The binder covers a surface of beta strands on the single-stranded DNA-binding protein of Staphylococcus epidermidis, where aromatic and aliphatic side chains lie among lysines and arginines. It is a 94-residue minibinder that meets this surface mainly through helices 1 and 4. All structures and outcomes here are a model's predictions, plausible but untested by experiment.

Target sequence: MLNKIVIVGRMTKDAQIYEKEDNKIATFCVATERNYKDDNNEISTDYLLCKAFGKTATNIEKYTSQGTLVGITGQMRSRKYEKEGQTHFVTELYVETIKFMSPKNKNNETPSDNQFENNTYQPDDLEIIHI

Starting binder: GVTLNDAYDGLDLFFNFMDRLKEGIPLAVADAMQDMLDFLERKMGGRLPPALRRRLKRQIRRLRRARGRVSPKQKKAAFDVMFDAFMALKKAAD

A model of the two together, with the target as the first chain:
């Protein structure tokens, strides 16, 4: 069976890292522009939810920040969950390989400095685990 | 044995749990944790560390007896156990 996706795009924010000891899971969103203009002569952007674990997640944390250009290969996976009696479907890119295509912005290493501030399309920001 | 695809399936279960944890309904969180436990039992069997199995069962039992929403302390405890559960699965897939 064939299930492969290849994208190039920019990180919308620094990746969210779930970490305990030296083990990591990364979640992040990649913005990729369409190659055509809409009826308003504007280019639309697609926002793709991505997940990684292990060494890949470590490298994402180390080499990317908001705005970093990345090339990604992976698989699309769907999962469903029940919320308020309704079935919801989420389709996400599970990263197999990543290429860092622009330098990490060193100035974004300070906490909470997020250059992509007005984004209501970030569906998977996890704010429920603040220790 | 445990495969990379099993690790991906485990990650699906982990994030389903995170969605339930965000909602904060104890029975929904317990059900998501039970799904992970059932999966680990099927894929790891005896390789599932007994201490981790006991931690999972304890958290599930506490959540099934809880009233109201999941407290921040309970959210952290459940998160720690589920993160360890996923990492045990991932390690077995290595």
């Amino acid at each position: 069976m064939l299930n492969k996706i290849v994208i190039v795009g920019r990180m919308t924010k620094d990746a969210q890292i779930y970490e305990k000891e030296d083990n990591k899971i990364a979640t992040f969103c990649v913005a990729t522009e369409r190659n055509y203009k809409d009826d308003n002569n504007e280019i639309s952007t697609d926002y793709l939810l991505c997940k990684a674990f292990g060494k890949t997640a470590t490298n994402i944390e180390k080499y990317t920040s908001q705005g970093t250009l990345v090339g990604i290969t992976g698989q699309m996976r769907s999962r469903k969950y029940e919320k308020e009696g309704q079935t919801h479907f989420v389709t996400e890119l599970y990263v197999e390989t990543i290429k860092f295509m622009s330098p990490k912005n060193k100035n974004n290493e300070t906490p909470s400095d997020n250059q992509f501030e007005n984004n209501t399309y970030q569906p998977d920001d996890l704010e429920i685990i603040h220790i | 044995g445990v495969t990379l695809n099993d690790a991906y399936d485990g990650l699906d279960l982990f994030f389903n749990f995170m969605d339930r944890l965000k909602e904060g309904i104890p029975l929904a969180v317990a059900d998501a944790m039970q799904d992970m436990l059932d999966f680990l039992e099927r894929k790891m069997g005896g390789r599932l560390p007994p201490a981790l199995r006991r931690r999972l069962k304890r958290q599930i039992r506490r959540l099934r007896r809880a009233r109201g929403r999941v407290s921040p302390k309970q959210k952290k405890a459940a998160f720690d156990v589920m993160f360890d559960a996923f990492m045990a699965l991932k390690k077995a897939a290595d």

Each variant is built on and compared with the template, the best design so far, which is initially the starting binder.

Predict the effect of D12T with K75M on complex formation.

Result: Complex formation is predicted to be about the same, so the template stays. In helix 1, Thr12 gives up aspartate's salt bridge to target Arg77 but keeps the hydrogen bond to target Tyr94. In helix 4, Met75 finds target Leu126, where lysine has no lasting partner. The loss and gain may offset each other.

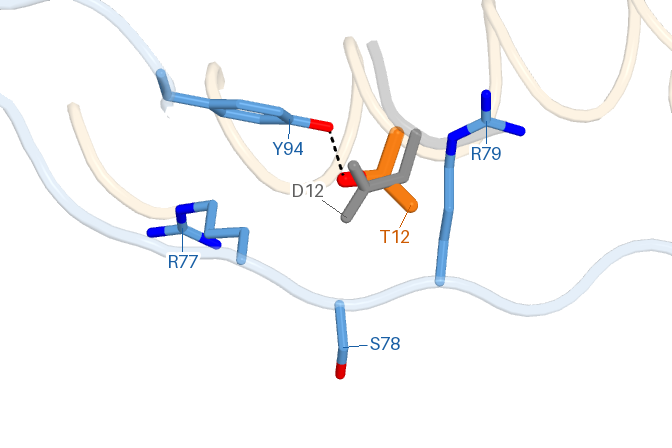
D12T beside target Arg77, Arg79 and Tyr94, with the old side chain gray, the new one orange and target residues blue. These views use one predicted model apiece and draw its polar contacts as dashes; the description keeps to bonds found in a majority of the models.

Would the L4Y, L21V variant hurt the binder's grip?

Result: No, predicted binding holds steady, and neither substitution is kept. Binder Tyr4 rests against target Phe53, which leucine only grazes, while the shorter Val21 loses a faint contact with target Ile128. This helix 1 exchange brings no evident net benefit.

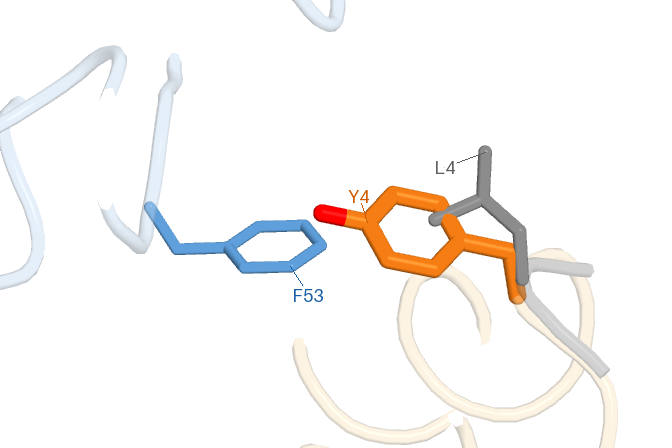
L4Y beside target Phe53.

Would you expect D84E with K90M to help the binder engage the target?

Result: No, it is predicted to hinder engagement severely, and the template stands. In the template's helix 4, Asp84 forms a salt bridge with target Lys20, and Lys90 lies against target Phe53. The variant cannot be placed reliably on the target, so contacts cannot show which substitution does the damage.

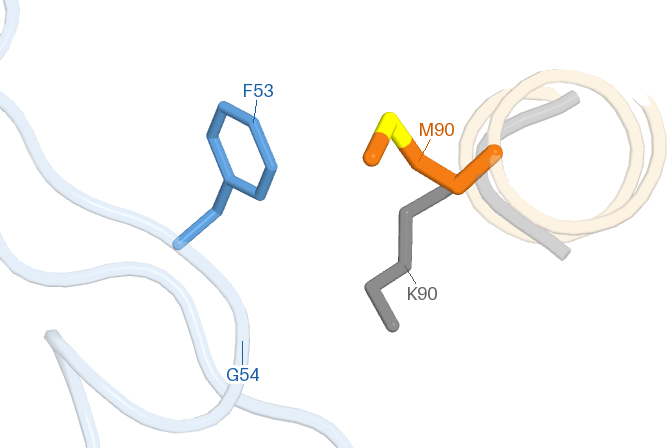
K90M beside target Phe53 and Gly54.

State how Y8F with F15M alters the interaction.

Result: The modelled interaction is essentially unaltered, so the template stays. Binder Phe8 retains target Phe53, Arg77 and Tyr94 and adds Gln75, suggesting that the tyrosine hydroxyl is dispensable. Further along helix 1, the flexible Met15 keeps target Tyr18, Thr27 and Lys51 but loses Ile25.

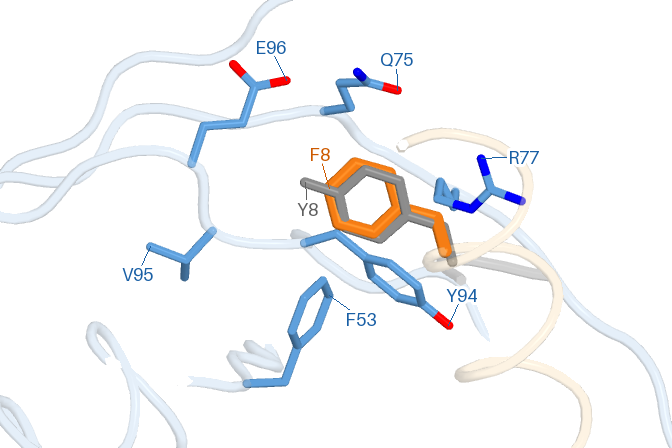
Y8F among target Phe53, Gln75, Arg77 and Tyr94.

Could A7V boost the binder's affinity?

Result: Yes, predicted binding improves slightly, and A7V enters the template. Alanine at this helix 1 position scarcely reaches target Phe53. Valine's two extra methyl groups settle against the ring, probably burying a little more nonpolar surface.

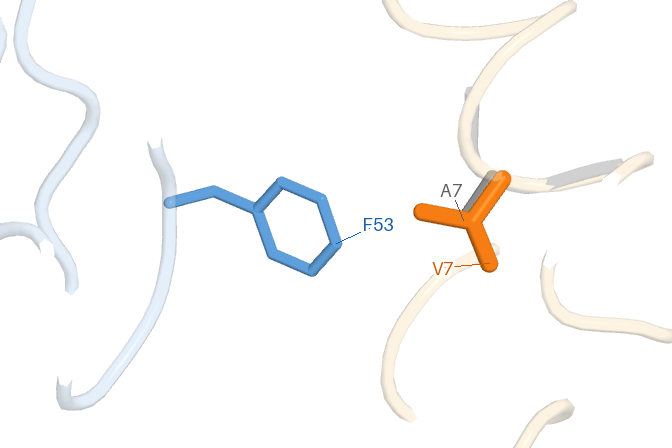
A7V beside target Phe53.

Predict the effect of D12T with A66N on complex formation.

Result: The prediction is that complex formation is probably disfavoured, and the pair is dropped. Binder Thr12 again forfeits the salt bridge to target Arg77, though it also removes a negative charge near target Glu92. Binder Asn16 loses hydrogen bonds to target Arg79 and Lys80. Binder loop position 66 has no lasting target contact with either side chain, so its part is unclear.

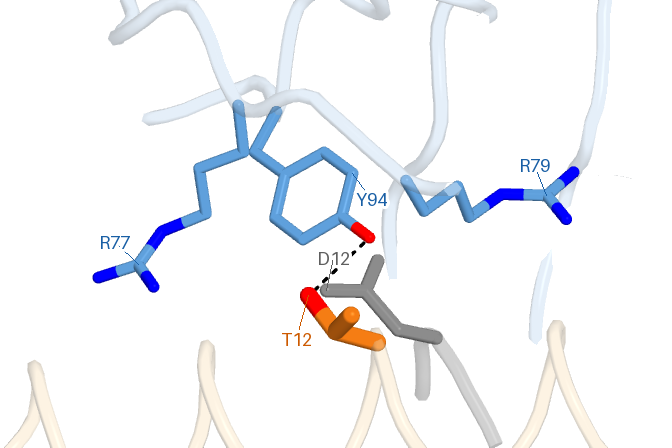
D12T beside target Arg77, Arg79 and Tyr94.

Would the F15Y variant hurt the binder's grip?

Result: Yes, it is predicted to weaken binding, so the template keeps Phe15. Both rings contact target Tyr18, Ile25, Thr27 and Lys51, so the contacts do not explain the decline. One possibility is that the added hydroxyl sheds water without finding a hydrogen-bond partner.

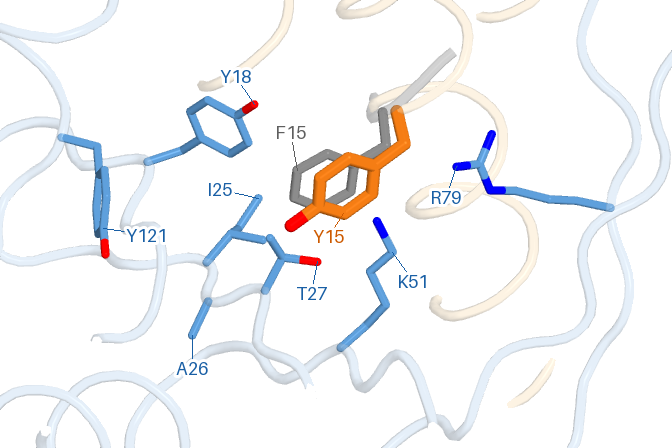
F15Y among target Tyr18, Ile25, Thr27 and Lys51.

Would you expect D12T with M87F to help the binder engage the target?

Result: Yes, it is predicted to help greatly, and both substitutions join the template. In helix 4, Phe87 keeps methionine's contacts with target Asn23 and Ile25 and adds Lys24. Binder Thr12 keeps the hydrogen bond to target Tyr94, shedding both the attraction to target Arg77 and the repulsion from Glu92. Since earlier D12T variants show no gain, the broad, rigid ring is a plausible contributor, but neither substitution is tested alone.

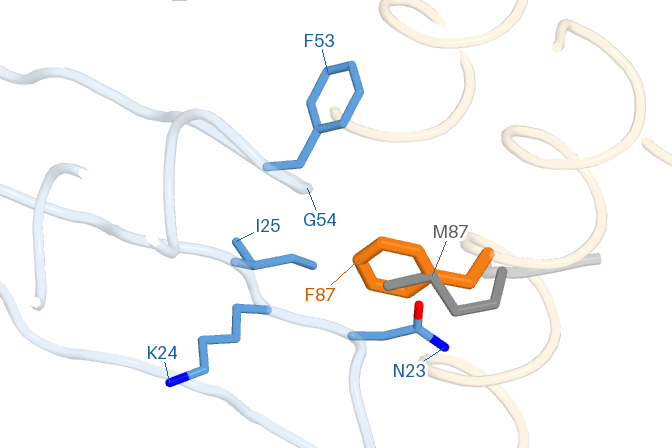
M87F beside target Asn23, Lys24 and Ile25.

State how K75W alters the interaction.

Result: The predicted interaction is about the same, and Lys75 stays in helix 4. Lysine lies against target Tyr121, whereas tryptophan meets target Ile129 and Ile131. Contacts with this C-terminal stretch change from variant to variant, so it may be too mobile to reward a large hydrophobic group.

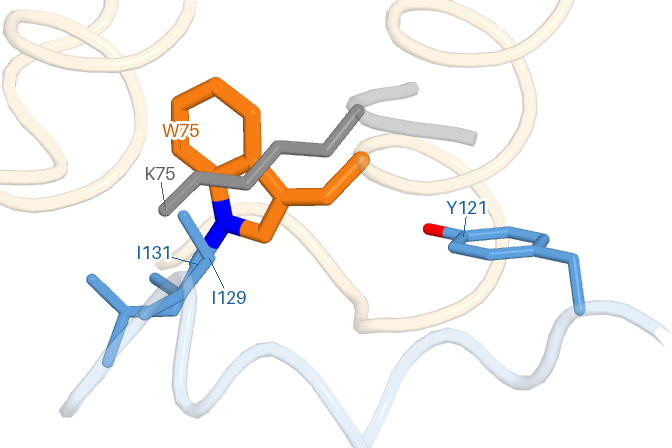
K75W beside target Tyr121, Ile129 and Ile131.

Could K76L boost the binder's affinity?

Result: No, computed binding stays level, and the template is unchanged. Binder Lys76 only brushes target Thr120, while leucine leans on target Tyr121. Meanwhile, binder Phe15 loses target Tyr18 and binder Asp80 loses target Lys20, which may cancel any gain.

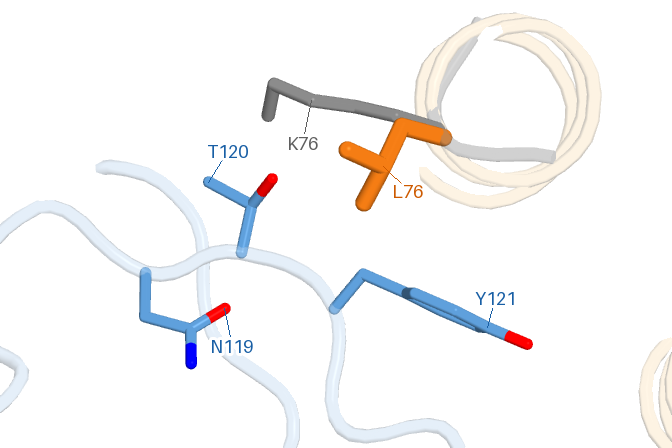
K76L beside target Asn119, Thr120 and Tyr121.

Predict the effect of M18Y with F79E on complex formation.

Result: Complex formation is predicted to be disfavoured, and neither is kept. In the template, Met18 of helix 1 and Phe79 of helix 4 both press on target Tyr18. The new tyrosine preserves its contact, but Glu79 leaves the ring and only skims target Ile131. Trading an aromatic partner for a charge may be the cost, although the pair is not separated.

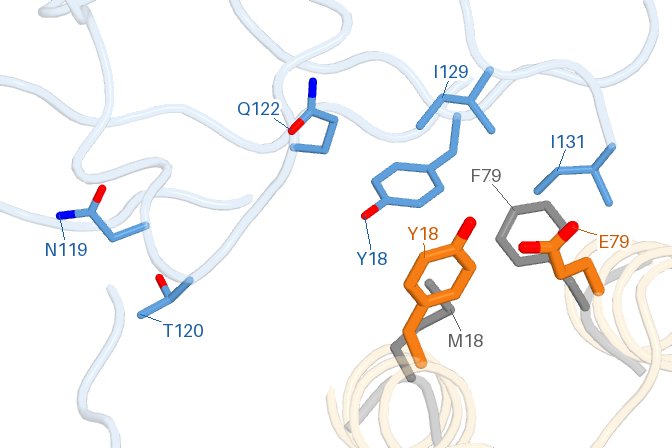
M18Y and F79E with target Tyr18 and C-terminal residues including Ile131.

Would the M18F, D84Q variant hurt the binder's grip?

Result: Yes, predicted binding is far weaker, and the template stands. Binder Phe18 keeps target Tyr18 and adds Gln115 and Leu126. Neutral Gln84, however, loses aspartate's salt bridge to target Lys20, and binder Asp80 also leaves that lysine. Both variants that replace Asp84 fare very poorly, hinting that its length and charge matter, though each carries a second substitution.

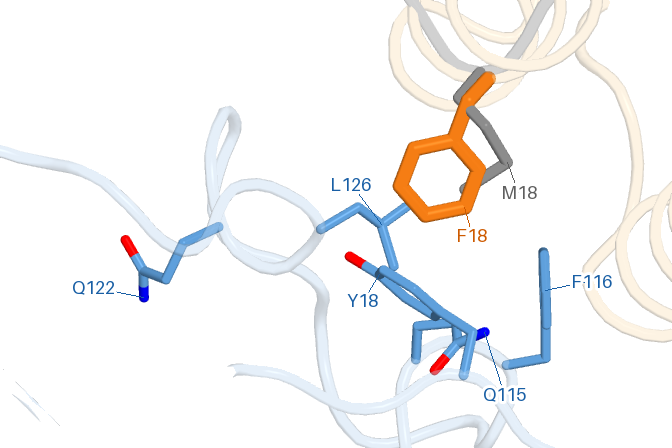
M18F among target Tyr18, Gln115 and Leu126.

Would you expect V7F with L11W to help the binder engage the target?

Result: No, modelled engagement is much poorer, and both are discarded. Binder Phe7 touches target Phe53, as valine does. Binder Trp11 keeps target Phe53 and Tyr94 but swaps Ile25 for Lys51. Nearby, binder Tyr8 loses target Phe53, and binder Phe15 loses target Tyr18 and Ile25. The two bulky rings probably crowd a helix 1 face that already fits closely.

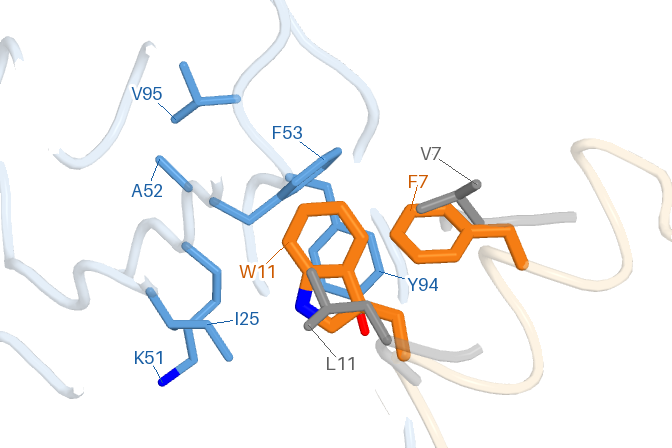
V7F and L11W among target Ile25, Lys51, Phe53 and Tyr94.

State how D9W alters the interaction.

Result: It leaves the predicted interaction much as it is, and Asp9 stays in helix 1. Aspartate forms a salt bridge with target Arg77, which tryptophan hardly reaches. Either that bridge contributes little, or closer contact between binder Thr12 and target Tyr94 compensates.

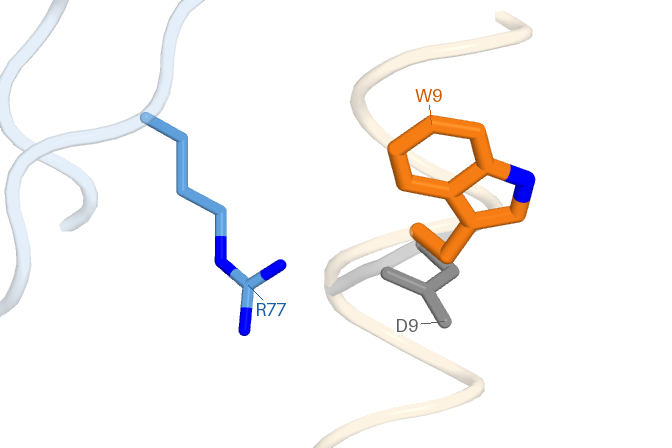
D9W beside target Arg77.

Could D9E with K73S boost the binder's affinity?

Result: No, binding is expected to stay level, and neither is adopted. The longer Glu9 retains aspartate's charge and its bridge to target Arg77. Position 73 in helix 4 has no consistent target partner as lysine or serine, so the interface chemistry changes little.

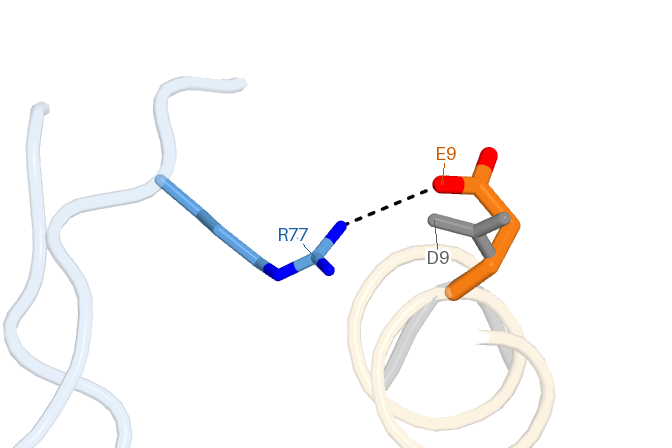
D9E beside target Arg77.

Predict the effect of R20N on complex formation.

Result: Complex formation is predicted to be largely unaffected, so the template stays. Binder Arg20 makes only a glancing contact with target Glu82, and the shorter asparagine has no lasting one. This helix 1 position appears peripheral.

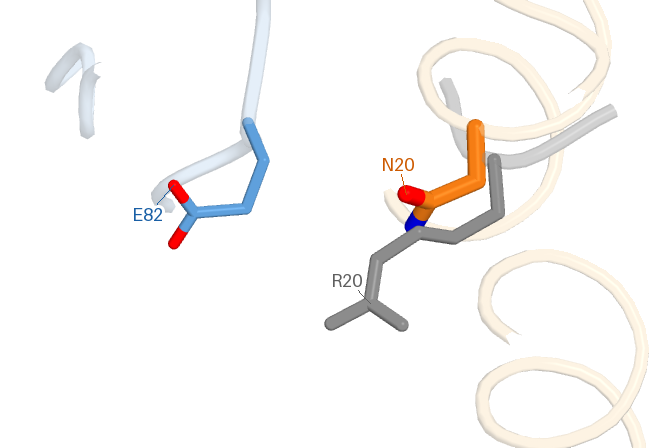
R20N beside target Glu82.

Would the D19E variant hurt the binder's grip?

Result: No, modelled binding holds steady, and the template keeps Asp19. Glutamate preserves the salt bridge to target Arg79 and exchanges target Tyr81 for Tyr121 as the binder shifts position. Either acidic side chain seems to serve here.

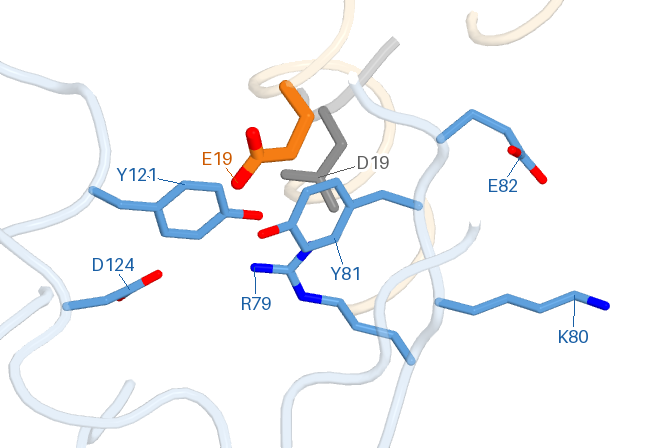
D19E among target Arg79, Tyr81 and Tyr121.

Would you expect Y8F with K90E to help the binder engage the target?

Result: Yes, it is predicted to help, and both are carried forward. Binder Phe8 loses tyrosine's hydrogen bond to the backbone of target Val95, but keeps target Phe53, Gln75, Arg77 and Tyr94 and adds Glu96. Binder Glu90 rests on target Phe53, as lysine does. Its negative charge may suit this lysine-rich surface, but it forms no salt bridge, and the gain cannot be assigned to either substitution alone.

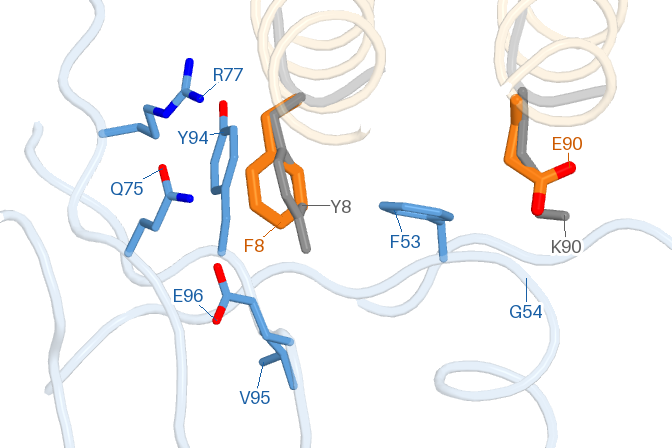
Y8F and K90E among target Phe53, Gln75, Arg77, Tyr94 and Glu96.

This last variant is the best overall. It carries A7V, Y8F, D12T, M87F and K90E, has a confidently modelled interface, and is predicted to bind far better than the starting binder.

Final binder: GVTLNDVFDGLTLFFNFMDRLKEGIPLAVADAMQDMLDFLERKMGGRLPPALRRRLKRQIRRLRRARGRVSPKQKKAAFDVMFDAFFALEKAAD

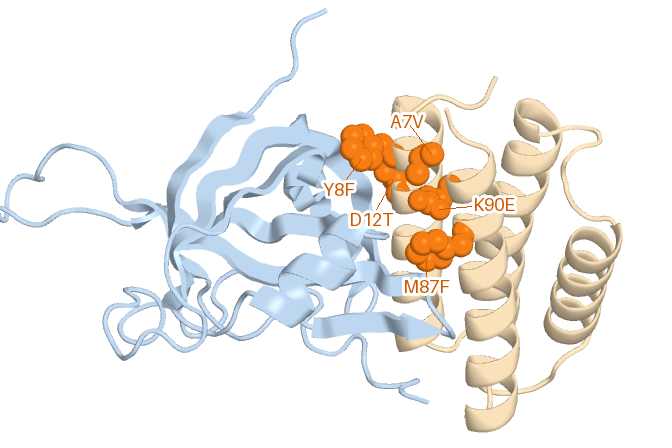
The final complex, with the target pale blue, the binder pale orange and side chains that differ from the start as orange spheres.

Against this target, the predictions favour a closely fitted hydrophobic face over target Tyr18, Ile25, Phe53 and Tyr94. Binder helix 1 supplies modest aliphatic side chains at 7 and 11, phenyl rings at 8, 14 and 15, and methionine at 18. Helix 4 adds phenyl rings at 79, 83, 86 and 87, the last covering target Asn23 to Ile25.

Around this core, the favoured design has a small hydrogen-bonding residue at binder position 12 for target Tyr94, an acid at 19 for target Arg79, aspartate at 84 for target Lys20, and glutamate at 90. Binder positions 9, 20, 73, 75 and 76 tolerate the substitutions tried, and extra contacts with the target's C-terminal stretch bring no evident reward.

The predictions argue against adding a hydroxyl to the binder's ring at 15. With less certainty, because the substitutions come in pairs, they also argue against bulky rings at 7 and 11 together, a charge at 79, and replacing Asp84.